# Designing an antibody Fv against a DUF4314 protein

The target is a DUF4314 domain-containing protein from Actinomycetota.

Target sequence: MDAQGARLLAARIRAGVSIGMRIELVGDAGEDTGLCAGDRGVVDQIDDRGHVVVNWDRGFVHEIDPERTPFRPLAA

Starting Fv, numbered sequentially along each chain: VH: QVQLVQSGAEVKKPGASVKVSCKAFGYTFTYYAIHWVRQAPGQGLEWVGWIILSNGLIRYAQKFQGRVTMTRDTSISTAYMELSRLRSDDTAVYYCARSDSYDGSRHLDYWGQGTMVTVSS VL: DIQMTQSPSSVSASVGDRVTIACQASQSIRNFLNWYQQRPGKAPQLLIYKAKKLQSGVPSRFSGSGSGTDFTLTINSLQPEDFATYYCQQSWDGPYTFGGGTKLEIK

All structures and binding effects here are computed predictions rather than measurements.

## 1. Light-chain Lys50Asp

Light-chain Lys50Asp is predicted to make the antibody bind worse. The lysine grazes target Asp32, so an aspartate here may repel it. The variant has no reliable pose to confirm this, and the starting design remains the current lead.

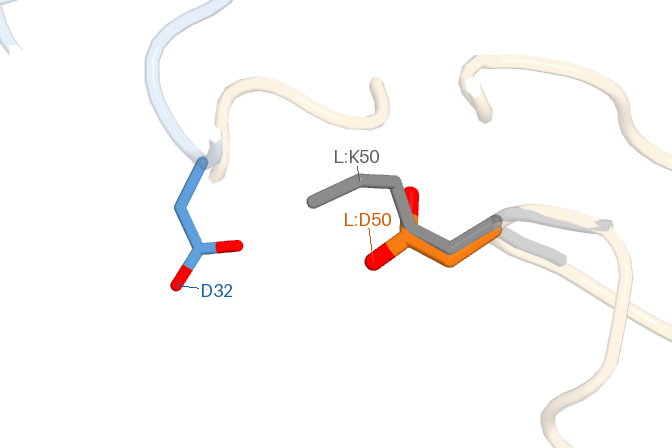
Light-chain Lys50Asp overlaid on the earlier pose, with the old side chain gray, the new one orange and target Asp32 blue. Dashes in these pictures mark polar contacts in a single prediction; the text follows the consensus of the predictions, so the two can differ.

## 2. Heavy-chain Leu57Asp + light-chain Tyr96Asn

With heavy-chain Leu57Asp + light-chain Tyr96Asn, the predicted grip is looser than before. The leucine rests against target Asn55, and the tyrosine hydrogen-bonds to the backbone of target Gly59 and Phe60. The short polar replacements may lose these contacts, but their placement is uncertain.

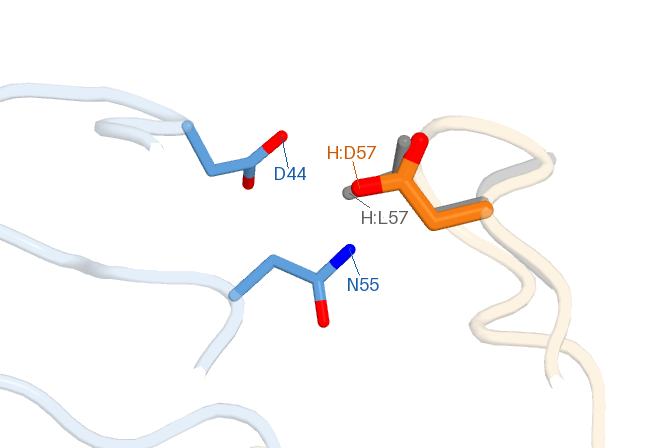
Heavy-chain Leu57Asp overlaid on the earlier pose, with target Asp44 and Asn55.

## 3. Heavy-chain Trp50Phe + light-chain Gly94Ser

Heavy-chain Trp50Phe + light-chain Gly94Ser weakens predicted binding. The tryptophan lies against target Phe60 and Val61 and hydrogen-bonds to the Gly59 backbone, while the glycine shares a backbone hydrogen bond with target Arg58. Phenylalanine lacks tryptophan's ring NH, a plausible cost, though no dependable pose emerges and either change could be responsible.

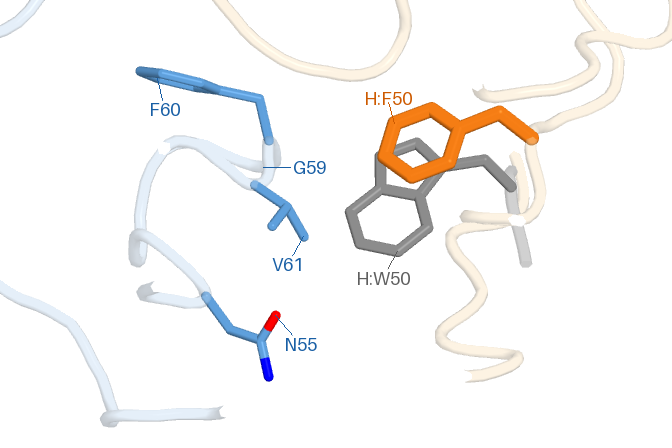
Heavy-chain Trp50Phe with target Gly59, Phe60 and Val61.

## 4. Heavy-chain Leu57Tyr + Gly104Arg

Heavy-chain Leu57Tyr + Gly104Arg is expected to make the antibody bind worse. The leucine contacts target Asn55, and the glycine skims target Asp32 and His62. Both replacements are larger and might crowd the interface, but the modelled complex is too uncertain to tell.

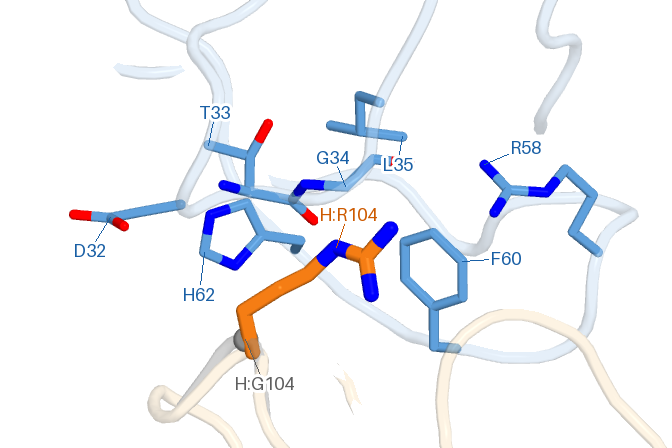
Heavy-chain Gly104Arg overlaid on the earlier pose, with target residues including Asp32 and His62.

## 5. Heavy-chain Trp50Leu + Arg106Tyr

The heavy-chain Trp50Leu + Arg106Tyr variant has a looser computed grip. Both original residues press against target Phe60, and leucine cannot supply tryptophan's hydrogen bond to target Gly59. That may matter, although the variant cannot be placed reliably. The starting design is still the current lead.

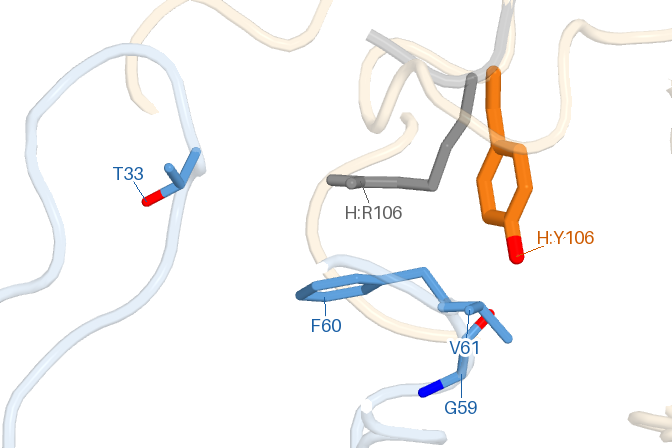
Heavy-chain Arg106Tyr overlaid on the earlier pose, with target Thr33, Gly59, Phe60 and Val61.

## 6. Heavy-chain Ala33Ile + Asp103Thr

Heavy-chain Ala33Ile + Asp103Thr strengthens predicted binding and becomes the current lead. Neither original residue holds a steady contact, whereas the isoleucine reaches target Val61 and the threonine brushes target His62. Heavy-chain Arg106 gains a hydrogen bond to the target Thr33 backbone but nears the similarly charged target Arg58, and heavy-chain Leu57 leaves target Asn55. Added hydrophobic contact or the removed negative charge could explain the gain.

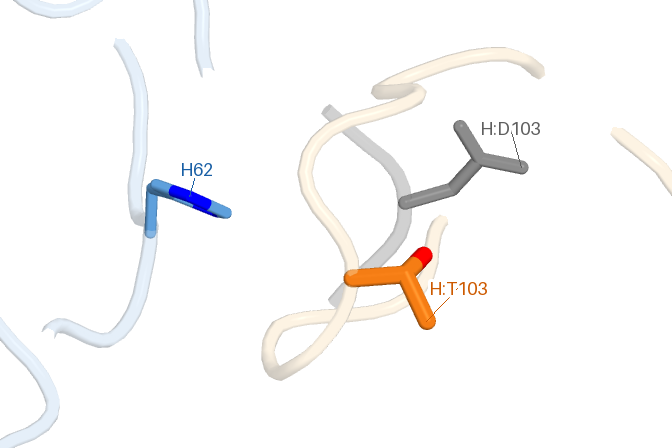
Heavy-chain Asp103Thr with target His62.

## 7. Light-chain Tyr96Phe

Light-chain Tyr96Phe is predicted to make the antibody bind better and is carried forward. Going into this trial, the tyrosine leans on target Phe60 without its original hydrogen bonds. Phenylalanine keeps that contact and may avoid the cost of burying an unpaired hydroxyl. The gain comes despite heavy-chain Arg59 losing its bond to the target Asp57 backbone.

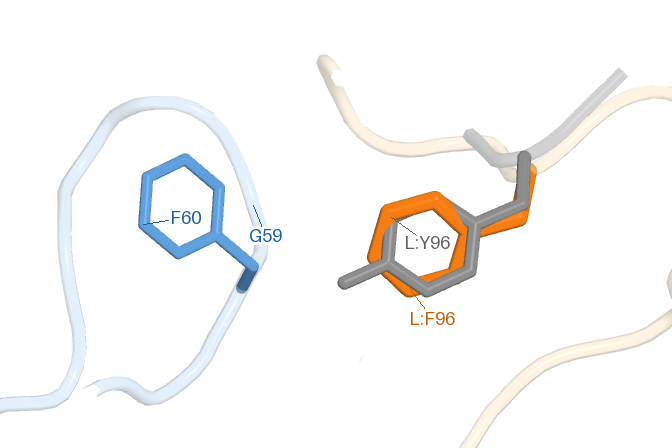
Light-chain Tyr96Phe with target Gly59 and Phe60.

## 8. Heavy-chain Thr103His + light-chain Trp92Gln

With heavy-chain Thr103His + light-chain Trp92Gln, the modelled grip is far looser, and neither change is kept. Histidine, like threonine, only grazes target His62. The tryptophan covers target Gly34, Cys36 and Arg58 and bonds to Arg58 through its backbone, while glutamine offers just a hydrogen bond to the Gly34 backbone. Losing the broad ring is a likely cost, though heavy-chain Trp50 and Gly104 also lose contacts with target Val61 and His62, respectively.

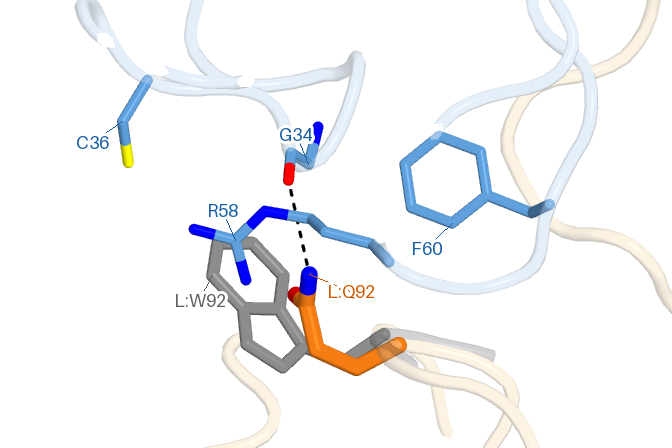
Light-chain Trp92Gln with target Gly34, Cys36 and Arg58.

## 9. Heavy-chain Ile52Leu + light-chain Gly94Ala

Heavy-chain Ile52Leu + light-chain Gly94Ala strengthens computed binding, and both changes enter the current lead. The isoleucine sits against target Asp44 and Val61, which leucine only skims. Alanine keeps the backbone bond to target Arg58 and adds contact with target Gly59.

Heavy-chain Trp50 and Leu57 settle against target Phe60 and Asn55, respectively, while heavy-chain Ile33, heavy-chain Arg106 and light-chain Phe96 each lose a contact. Alanine's methyl may fill a small gap, but these mixed shifts single out neither change.

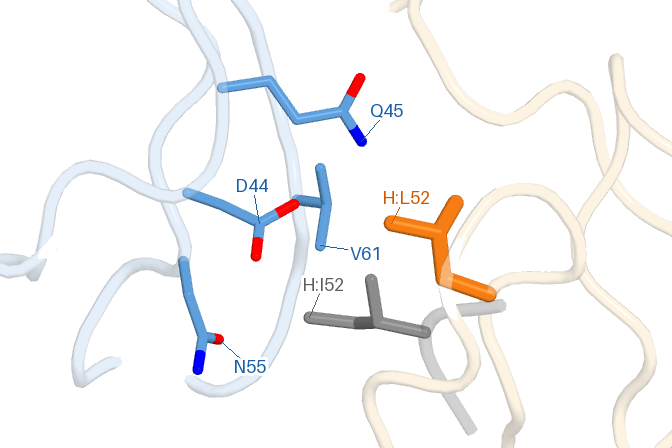
Heavy-chain Ile52Leu with target Asp44, Gln45 and Val61.

## 10. Heavy-chain Asn55Ser

With heavy-chain Asn55Ser, the antibody is predicted to bind about the same, so the current lead keeps asparagine. Serine preserves the hydrogen bond to target Asp44 and adds contact with target Gln45, suggesting that either small polar residue serves. Elsewhere, heavy-chain Arg106 regains its bond to target Thr33, while heavy-chain Tyr102 leaves target Val53.

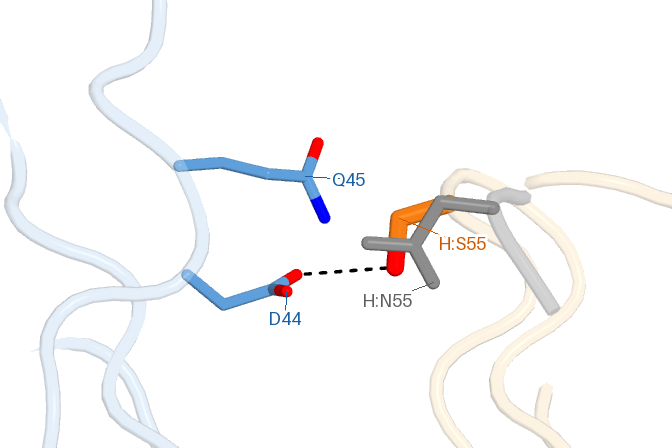
Heavy-chain Asn55Ser with target Asp44 and Gln45.

## 11. Light-chain Asp93Tyr + Phe96Arg

The light-chain Asp93Tyr + Phe96Arg variant's predicted grip is far looser than the current lead's. Tyrosine still touches target Arg58 but loses aspartate's salt bridge to it. The new arginine hydrogen-bonds to the target Gly59 backbone, where phenylalanine only brushes Gly59 and Phe60. That bond probably cannot repay a lost charge pair and an added positive charge.

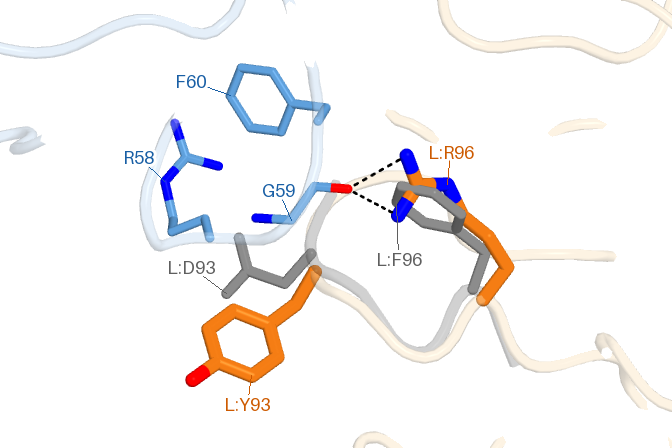
Light-chain Asp93Tyr + Phe96Arg with target Arg58, Gly59 and Phe60.

## 12. Heavy-chain Leu57Asn + light-chain Asp93Tyr

Heavy-chain Leu57Asn + light-chain Asp93Tyr greatly weakens predicted binding and is dropped. Asparagine trades leucine's contact with target Asn55 for a hydrogen bond to target Asp44, and the salt bridge to target Arg58 disappears again. Two large losses sharing Asp93Tyr implicate that bridge, although the change is never tested alone and several other contacts shift.

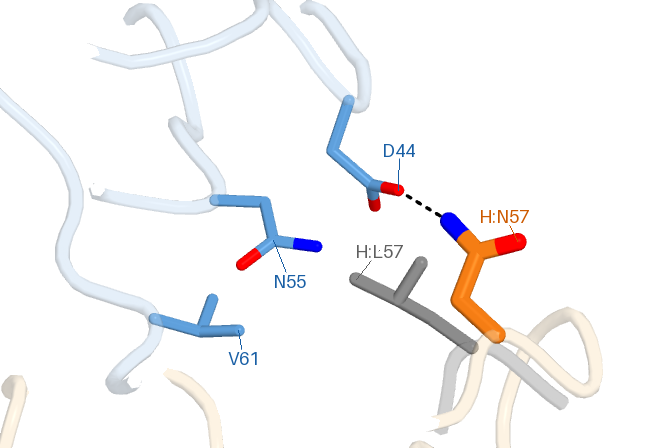
Heavy-chain Leu57Asn with target Asp44, Asn55 and Val61.

## 13. Heavy-chain Arg106Ile + light-chain Asn31Ser

Heavy-chain Arg106Ile + light-chain Asn31Ser is expected to make the antibody bind far worse, so the current lead stands. Isoleucine keeps the contact with target Phe60 and removes a positive charge near target Arg58, while serine gives up a faint contact with target Asp32. These local differences do not explain so large a drop. Contacts lost elsewhere, including heavy-chain Trp50 with target Phe60 and light-chain Trp92 with target Cys36, may contribute.

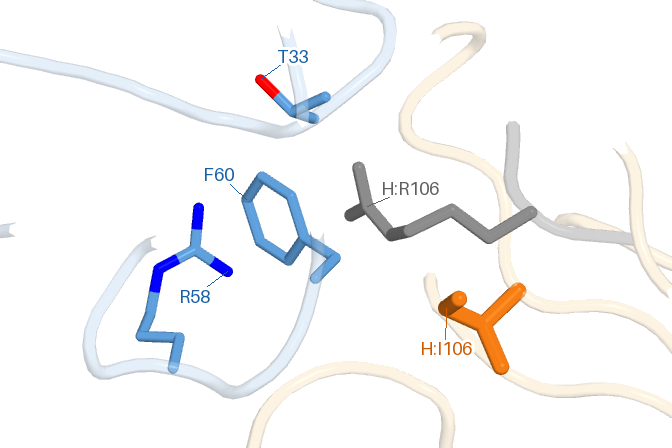
Heavy-chain Arg106Ile with target Thr33, Arg58 and Phe60.

## 14. Heavy-chain Gly104Leu + Arg106Tyr

With heavy-chain Gly104Leu + Arg106Tyr, the computed grip is much looser, and the pair is dropped. The glycine lightly touches target Asp32, Thr33 and His62, and the arginine lies against target Phe60. Leucine may crowd the loop, or tyrosine may fit poorly, but there is no trustworthy pose to check.

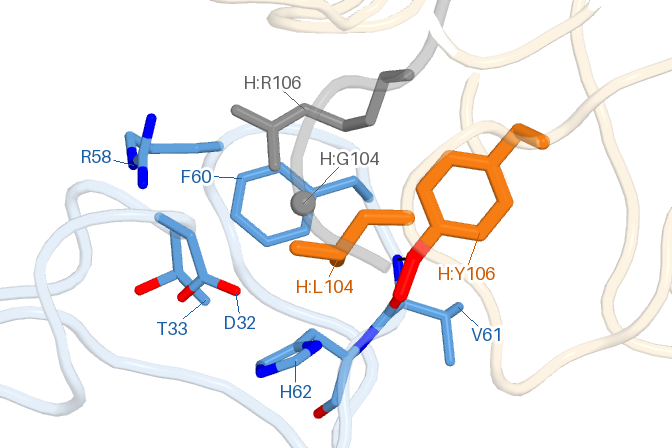
Heavy-chain Gly104Leu + Arg106Tyr with target Asp32, Thr33, Phe60 and His62.

## 15. Light-chain Trp92Gly

Light-chain Trp92Gly weakens modelled binding and is not kept. Tryptophan's contacts with target Gly34, Cys36 and Arg58 give way to glancing ones with Arg58 and Phe60. Because this change comes alone, it supports the inference that the large ring helps hold this patch.

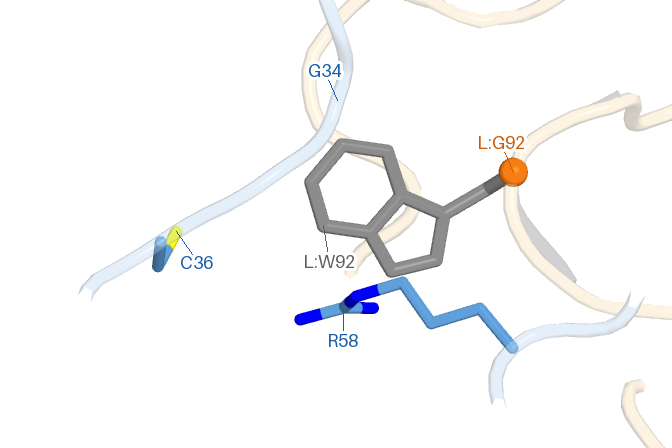
Light-chain Trp92Gly with target Gly34, Cys36 and Arg58.

## The resulting design

The best design comes from trial 9 and is predicted to bind far better than the start. It carries heavy-chain Ala33Ile + Ile52Leu + Asp103Thr and light-chain Gly94Ala + Tyr96Phe.

Final sequence: VH: QVQLVQSGAEVKKPGASVKVSCKAFGYTFTYYIIHWVRQAPGQGLEWVGWILLSNGLIRYAQKFQGRVTMTRDTSISTAYMELSRLRSDDTAVYYCARSDSYTGSRHLDYWGQGTMVTVSS VL: DIQMTQSPSSVSASVGDRVTIACQASQSIRNFLNWYQQRPGKAPQLLIYKAKKLQSGVPSRFSGSGSGTDFTLTINSLQPEDFATYYCQQSWDAPFTFGGGTKLEIK

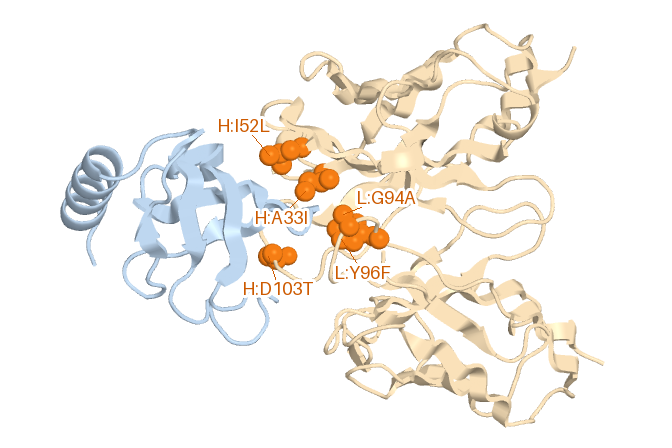
The final complex, with the target pale blue, the antibody pale orange and the changed side chains as orange spheres.

## What the predictions favor

The modelled interface centers on target Arg58 through Val61. In the light chain, the predictions favor a broad aromatic at 92 and an acid at 93, both meeting target Arg58, and lysine at 50, which finally forms a salt bridge with target Asp32. Phenylalanine at light-chain 96 is the only improvement isolated by a single change. Light-chain Ala94 with heavy-chain Leu52, and heavy-chain Ile33 with Thr103, are supported only as pairs.

In the heavy chain, the predictions favor keeping Trp50 and Arg106 against target Phe60, leucine at 57 and glycine at 104, though this evidence also comes from paired changes. Heavy-chain 55 accepts asparagine or serine as a partner for target Asp44. Heavy-chain Ser54, Arg59 and Tyr102 and light-chain Phe32 also make contacts but are untested.

The predictions argue against an acid facing target Asp32, against shrinking either interface tryptophan, and against giving up the salt bridge to target Arg58, even when new hydrogen bonds appear elsewhere.